User: A phenylalanine on a helix of the antibiotic biosynthesis monooxygenase from Pseudomonadota marks the site my nanobody is modelled against, with a strand running nearby.

The target is MIIVAGYLTVDPGQLTTFERAIAEVVDTVRKEDGCLHYSVLAEDRERGRINVTEVWRDQAAVDTHLAQPWIKDLFARVLPLIKSTDAPIYEVVGVRERHG

The starting nanobody is QVQLQESGGGLVQAGGSLTLSCAVSGLTVSTLPMGWFRQAPGKEREFVAAISSRSGRTYYTDSVKGRFTISRDNAKNTVFLQMNSLKPEDTAVYYCAANLVLYFSGGALRYLAAYWGQGTQVTVSS

Predicted structure:
């Protein structure tokens, strides 16, 4: 299981542009085989900080996601808006049930 | 406005060394994934080395491991590629890339990047 978790930062003036691009694809991403969780939401609009949380079944699911034909167009629109990334990829060794 | 400017290429004999520099403006090199790629004549551009944002974890293609080192100087906002033990097959135009994504598709390493430099020629003679 793969988790991507952390933050991206864009210029605050470009945050709405970034959000619109994500909104066009979010439902498609959530339906992809091996997508267990996908959330890319503004945390601090004044600073342009975006919270990223993705959970994928395995690395193959991540690679398939990134190979989708529409990803190149999405990334051409959003990668230039990003000023910093701090969203590492975690390889999960186990999953435990939450209490209750 | 983002600019990536490579320098340090040239002609070198096999076994020699070169250091490439990528001076960056409009971005902070410590906050985005950065990398080096190369393109030999008649071949597709291929991944050489990457350095992750913040932590500075490094990644290399197999053919350069132990010979090449990617690094950055945050004060100069510059990324480097130290190339040692150069071989004729290292001859290529070397490109700096910013905001890099790497993934596999069909058993091949693929890449996307937001910004590319113009490239610097490295020629390794026998």
């Amino acid at each position: 299981m793969i988790i991507v978790a952390g933050y991206l930062t864009v210029d605050p003036g470009q945050l709405t542009t970034f959000e619109r691009a994500i909104a066009e694809v979010v439902d498609t991403v959530r339906k992809e085989d091996g997508c267990l969780h996908y959330s890319v939401l503004a945390e601090d609009r004044e600073r342009g900080r975006i919270n990223v949380t993705e959970v994928w079944r395995d690395q193959a699911a991540v690679d398939t996601h990134l190979a989708q034909p529409w990803i190149k167009d999405l990334f051409a629109r959003v990668l230039p808006l990003i000023k910093s990334t701090d969203a590492p990829i975690y390889e999960v060794v186990g999953v435990r049930e939450r209490h209750g | 406005q983002v600019q990536l400017q490579e320098s340090g290429g040239g002609l070198v004999q096999a076994g020699g060394s070169l250091t490439l520099s990528c001076a960056v403006s409009g971005l902070t090199v410590s906050t985005l994934p950065m990398g080096w790629f190369r393109q030999a004549p008649g071949k597709e551009r291929e991944f050489v080395a990457a350095i992750s944002s913040r932590s500075g974890r490094t990644y290399y293609t197999d053919s350069v491991k132990g010979r090449f080192t990617i690094s950055r100087d945050n004060a100069k906002n510059t990324v480097f590629l130290q190339m040692n033990s150069l071989k004729p097959e290292d001859t290529a135009v070397y490109y700096c890339a910013a905001n890099l994504v790497l993934y596999f598709s069909g058993g091949a390493l693929r890449y996307l990047a937001a910004y590319w430099g113009q490239g610097t020629q490295v020629t390794v003679s026998s």

How do they meet?

Model: The binder's CDR3 covers the target's helical surface around Phe75, from Leu66 to Pro80. CDR1 and CDR2 meet the target strand from Lys83 to Asp86. Numbering is sequential along each chain, not by an antibody scheme. Every structure and binding outcome here is computed, and none is measured.

User: Binder Leu32, in CDR1, rests against target Lys83 and Ser84. Would L32V outcompete the starting design?

Model: No, it is predicted to lose, so the start remains the parent sequence. Val32 only grazes the target from Ile82 to Thr85, and binder Ser53 loses a hydrogen bond to Thr85. Binder Leu27 and Leu112 pick up target Lys83 and Lys72, respectively, which apparently fails to offset valine's shorter reach.

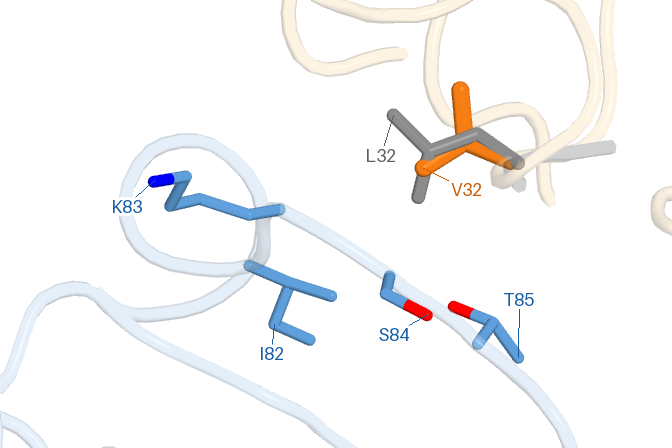
L32V beside target Ile82 to Thr85, with the old side chain gray, the new one orange and target residues blue. In every panel, a dashed line is a polar contact in that particular model; the text follows the consensus of the predictions, so the two can differ.

User: Binder Leu27 has no steady contact, while Arg54 forms a salt bridge with target Asp86. What's L27V+R54K likely to do to binding?

Model: Likely nothing, and the parent sequence stays. Val27 brushes target Lys83, and Lys54 keeps the salt bridge, suggesting that either positive side chain serves.

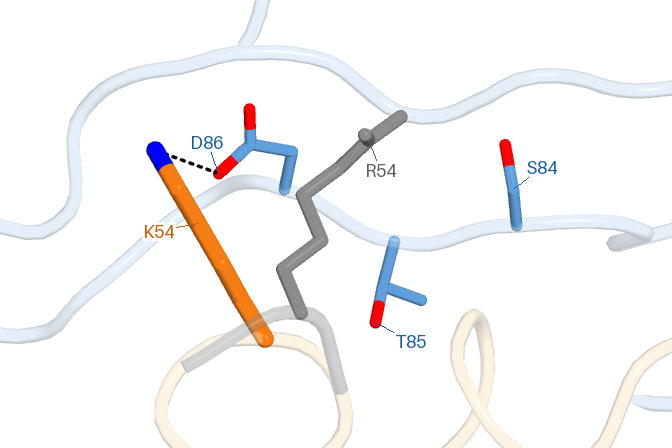
R54K beside target Ser84, Thr85 and Asp86.

User: In CDR3, Tyr103 lies against target Leu66 and Ala67, and Ser105 just reaches Ala67. If I introduce Y103Q+S105A, does binding go down?

Model: Yes, predicted binding drops sharply, so neither is kept. Gln103 touches Leu66 and hydrogen-bonds to its backbone but loses Ala67, while Ala105 meets target Asp63. Losing the ring over a nonpolar patch may be the cost, though the replacements aren't separated.

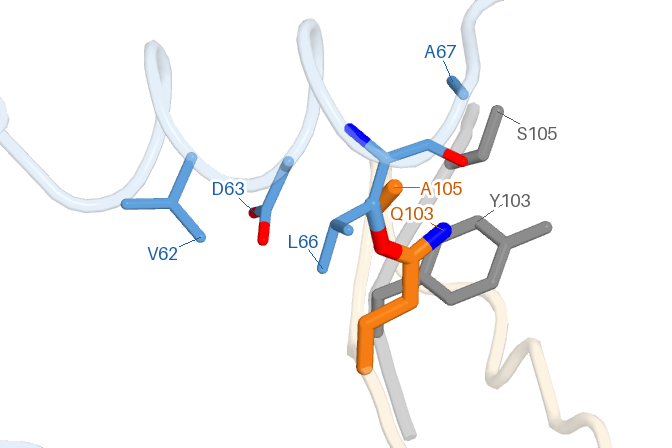
Y103Q+S105A near target Asp63, Leu66 and Ala67.

User: Binder Phe104 skims target Asp63, and Leu112 sits against Phe75. Is F104R+L112W a stronger binder?

Model: Yes, it is predicted to be stronger and becomes the parent sequence. Trp112 spreads across target Ile71, Lys72 and Phe75 and hydrogen-bonds to the Leu66 backbone. Arg104 bonds through its own backbone to Asp63, which binder Tyr103 now touches too. A broad ring bearing a hydrogen-bond donor plausibly suits this surface, but either replacement could contribute.

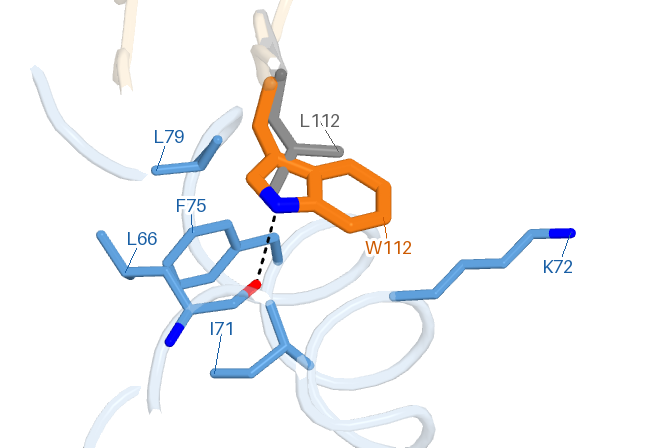
L112W among target Leu66, Ile71, Lys72, Phe75 and Leu79.

User: Binder Thr31 touches target Ser84, hydrogen-bonds to the Lys83 backbone and pairs backbone to backbone with Thr85. Binder Ser105 still grazes Ala67. Would T31S+S105W outcompete the parent sequence?

Model: Yes, the prediction is that it would, and both carry forward. Ser31 loses the Lys83 bond but keeps the rest, while Trp105 lies on target Thr64 and Ala67. Covering more helix may explain the gain, although this trial doesn't isolate it.

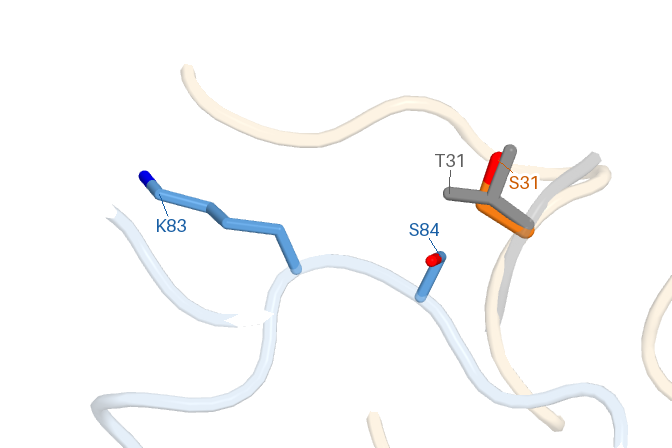
T31S beside target Lys83 and Ser84.

User: In this parent sequence, binder Arg54 leans on target Asp86. What's R54D likely to do?

Model: Likely diminish binding greatly, so Arg54 stays. The variant has no reliable modelled placement. Repulsion between two carboxylates is a reasonable inference, and fits the earlier tolerance of lysine.

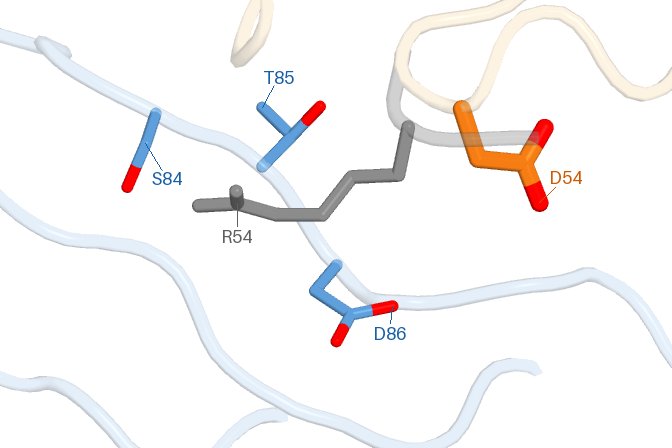
R54D laid onto the earlier design's pose, near target Ser84, Thr85 and Asp86.

User: Binder Ser31 meets target Ser84 and Thr85, while Tyr115 rests on target Pro80 and hydrogen-bonds to its backbone. Does binding go down with S31R+Y115W?

Model: No, it is expected to hold steady, and the parent sequence is unchanged. Arg31 keeps serine's contacts, probably because the Thr85 bond uses only backbone atoms. Trp115 stays on Pro80 without the hydrogen bond, hinting that an aromatic face may suffice.

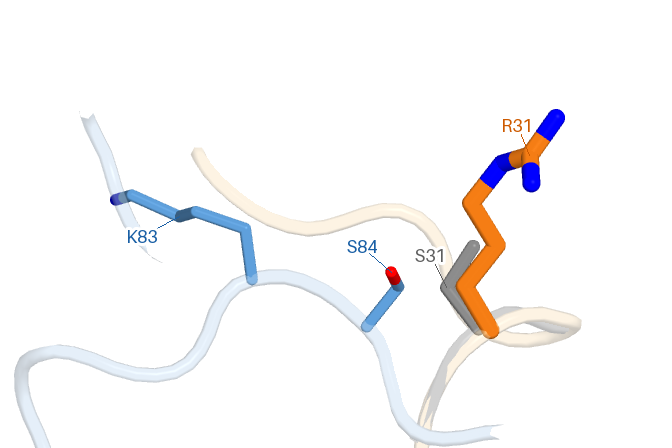
S31R beside target Lys83 and Ser84.

User: Binder Leu32 contacts target Lys83 and Ser84, and Ser53 hydrogen-bonds to the backbone and side chain of Thr85. Is L32Q+S53N stronger?

Model: No, it is predicted to be far weaker and is set aside. No dependable pose emerges to show contacts. Glutamine may be too polar for leucine's place, or asparagine too bulky beside the strand.

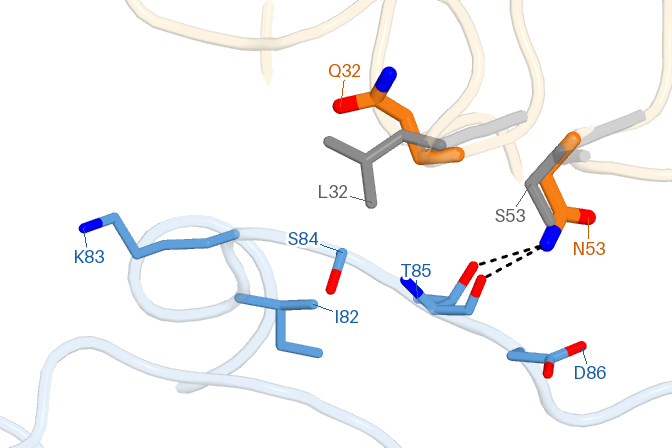
L32Q+S53N along target Ile82 to Asp86.

User: Binder Ser31 and Ser53 both hydrogen-bond to target Thr85. Would S31N+S53T outcompete the parent sequence?

Model: Plausibly not; they look evenly matched in the predictions, so both serines stay. Asn31 preserves the existing contacts, and Thr53 keeps only the bond to the Thr85 backbone. The bond to its side chain therefore seems dispensable here.

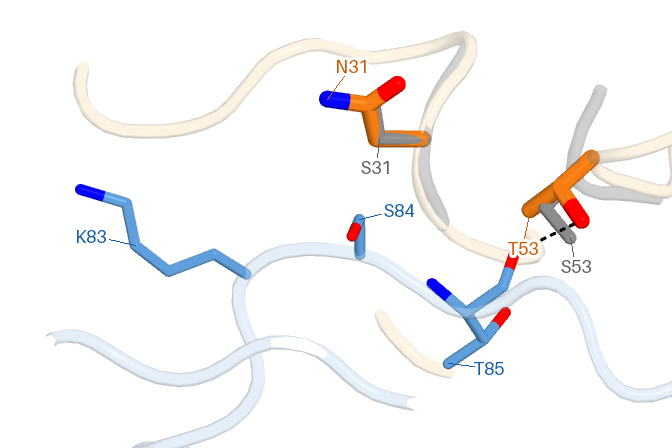
S31N+S53T beside target Lys83, Ser84 and Thr85.

User: Binder Trp105 covers target Thr64 and Ala67, and Trp112 engages Leu66, Ile71, Lys72 and Phe75. What's W105S+W112T likely to do?

Model: Likely diminish binding, so it isn't adopted. Ser105 scarcely reaches Ala67, and Thr112 retains only Phe75. Binder Val101 gains target Leu79, but the small side chains probably leave too much helical surface uncovered.

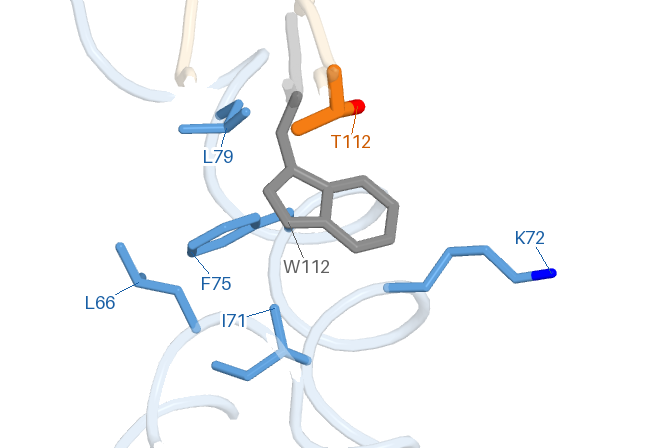
W112T among target Leu66, Ile71, Lys72, Phe75 and Leu79.

User: Binder Gly26 lightly brushes target Lys83, and Tyr115 holds Pro80. If I introduce G26D+Y115E, does binding go down?

Model: Yes, computed binding falls steeply, with no trustworthy pose, and the parent sequence stands. Glutamate removes the ring that both tyrosine and tryptophan offer the proline. That is a plausible cause, though replacing glycine could also strain CDR1.

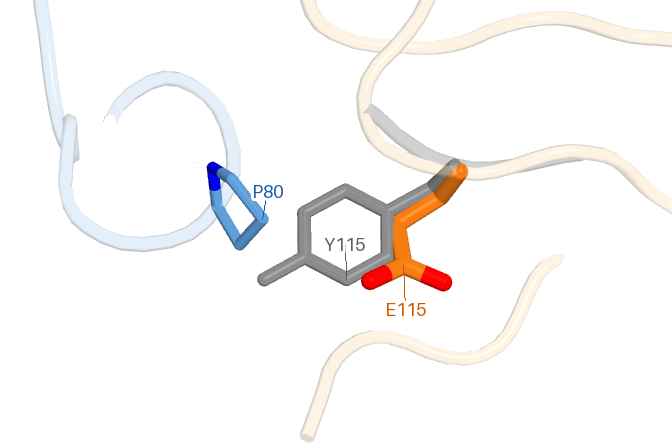
Y115E laid onto the earlier design's pose, beside target Pro80.

User: Binder Leu32 sits on target Lys83 and Ser84, and Tyr103 on Asp63, Leu66 and Ala67. Is L32Y+Y103F a stronger binder?

Model: No, it is modelled as much weaker, and neither replacement is kept. Its placement is uncertain. Tyr32 may crowd the strand, while Phe103 lacks only a hydroxyl, but their effects can't be separated.

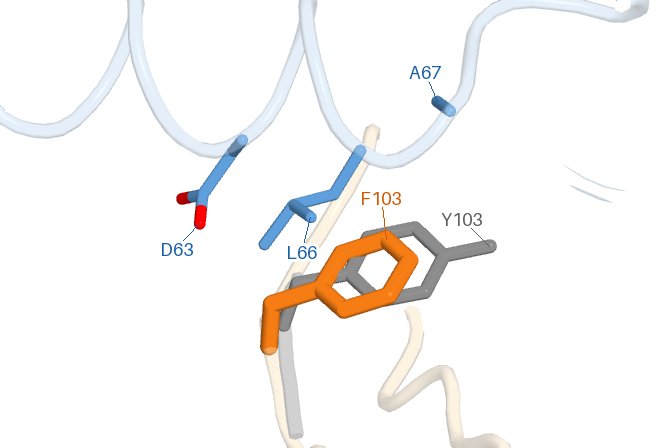
Y103F laid onto the earlier design's pose, near target Asp63, Leu66 and Ala67.

User: Would L32M alone, at that same contact with target Lys83 and Ser84, outcompete the parent sequence?

Model: No, it is predicted to lose by a wide margin, so Leu32 stays. There is no convincing pose to explain why. Since methionine and valine are both nonpolar, leucine's particular length and branching probably matter.

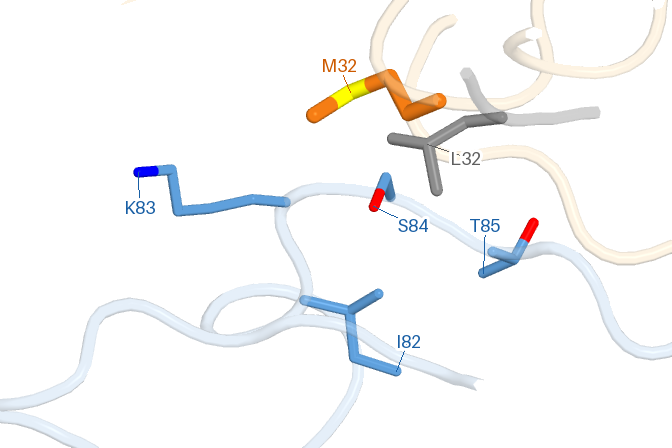
L32M beside target Ile82 to Thr85.

User: Binder Trp112 lies across target Ile71, Lys72 and Phe75 and bonds to the Leu66 backbone. What's W112Y likely to do?

Model: Likely enhance binding, and it joins the parent sequence. Tyr112 keeps all those contacts, and binder Val101 gains target Leu79. That gain also appears with W105S+W112T, so the contacts don't fully explain the result. The slimmer ring may fit better while still supplying a donor.

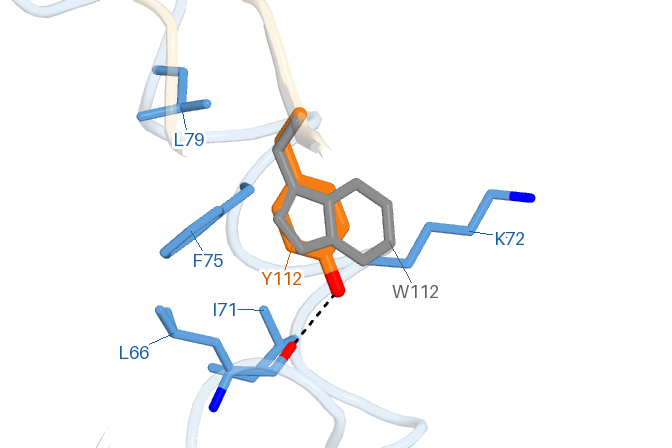
W112Y among target Leu66, Ile71, Lys72, Phe75 and Leu79.

User: Binder Ser31 touches target Ser84 and pairs with the Thr85 backbone. Does S31L lower binding?

Model: No, predicted binding holds steady, and serine is retained. Leu31 makes the same contacts, as arginine and asparagine do, again suggesting that this position works mainly through its backbone.

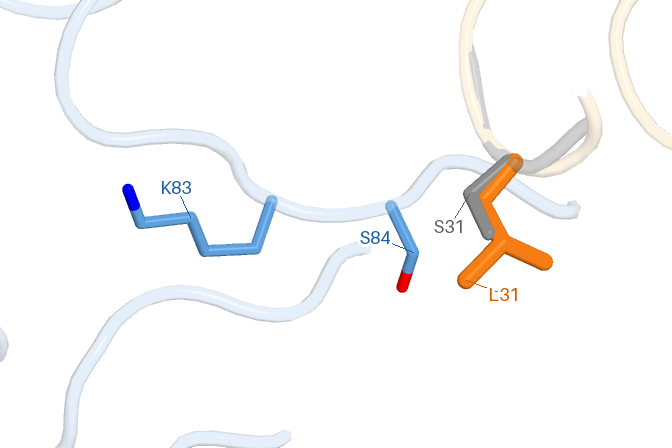
S31L beside target Lys83 and Ser84.

User: Binder Asn99, in CDR3, hydrogen-bonds to the backbone of target Leu79. Is N99M stronger?

Model: No, it is expected to be far weaker, so Asn99 stays. The variant can't be placed reliably. Methionine lacks the amide for that bond, which may anchor the loop.

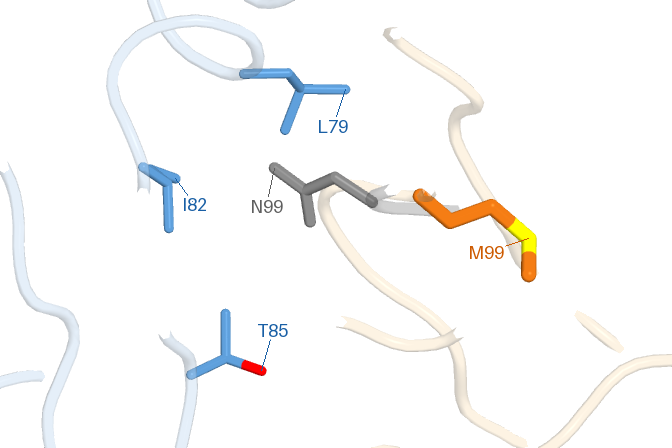
N99M laid onto the earlier design's pose, near target Leu79, Ile82 and Thr85.

User: Which design is best overall?

Model: The one carrying T31S+F104R+S105W+L112Y, which has a confidently modelled interface and is predicted to bind far better than the start.

Its sequence is QVQLQESGGGLVQAGGSLTLSCAVSGLTVSSLPMGWFRQAPGKEREFVAAISSRSGRTYYTDSVKGRFTISRDNAKNTVFLQMNSLKPEDTAVYYCAANLVLYRWGGALRYYAAYWGQGTQVTVSS

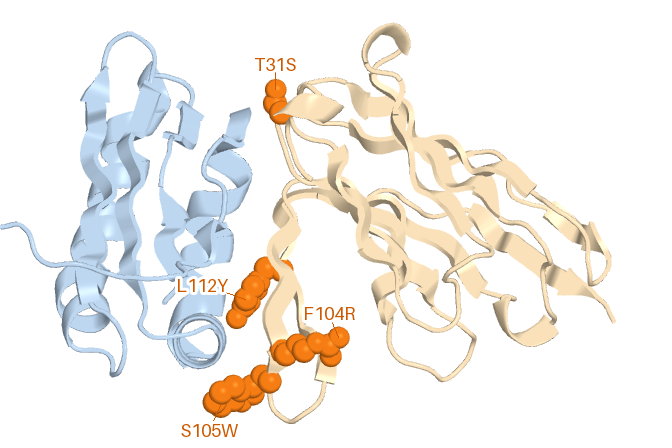
The final complex, with the target pale blue, the binder pale orange and side chains that differ from the start as orange spheres.

User: What does this target want from a binder?

Model: Over the helices, the predictions favor aromatic side chains in CDR3. The clearest case is Tyr112, covering target Ile71, Lys72 and Phe75 while bonding to the Leu66 backbone. Paired replacements also point to Tyr103 and Trp105 around target Ala67, and a ring at binder position 115 against Pro80. Among these, the polar Asn99 is favored for its bond to the target's Leu79 backbone.

Along the strand, the predictions favor leucine at binder position 32, a small hydroxyl side chain at 53 for target Thr85, and a positive charge at 54 for Asp86, while position 31 accepts varied side chains. They argue against reshaping Leu32, placing an acid at 54 or putting methionine at 99. Less certainly, they also discourage trading the interface's aromatic rings for small, polar or acidic side chains.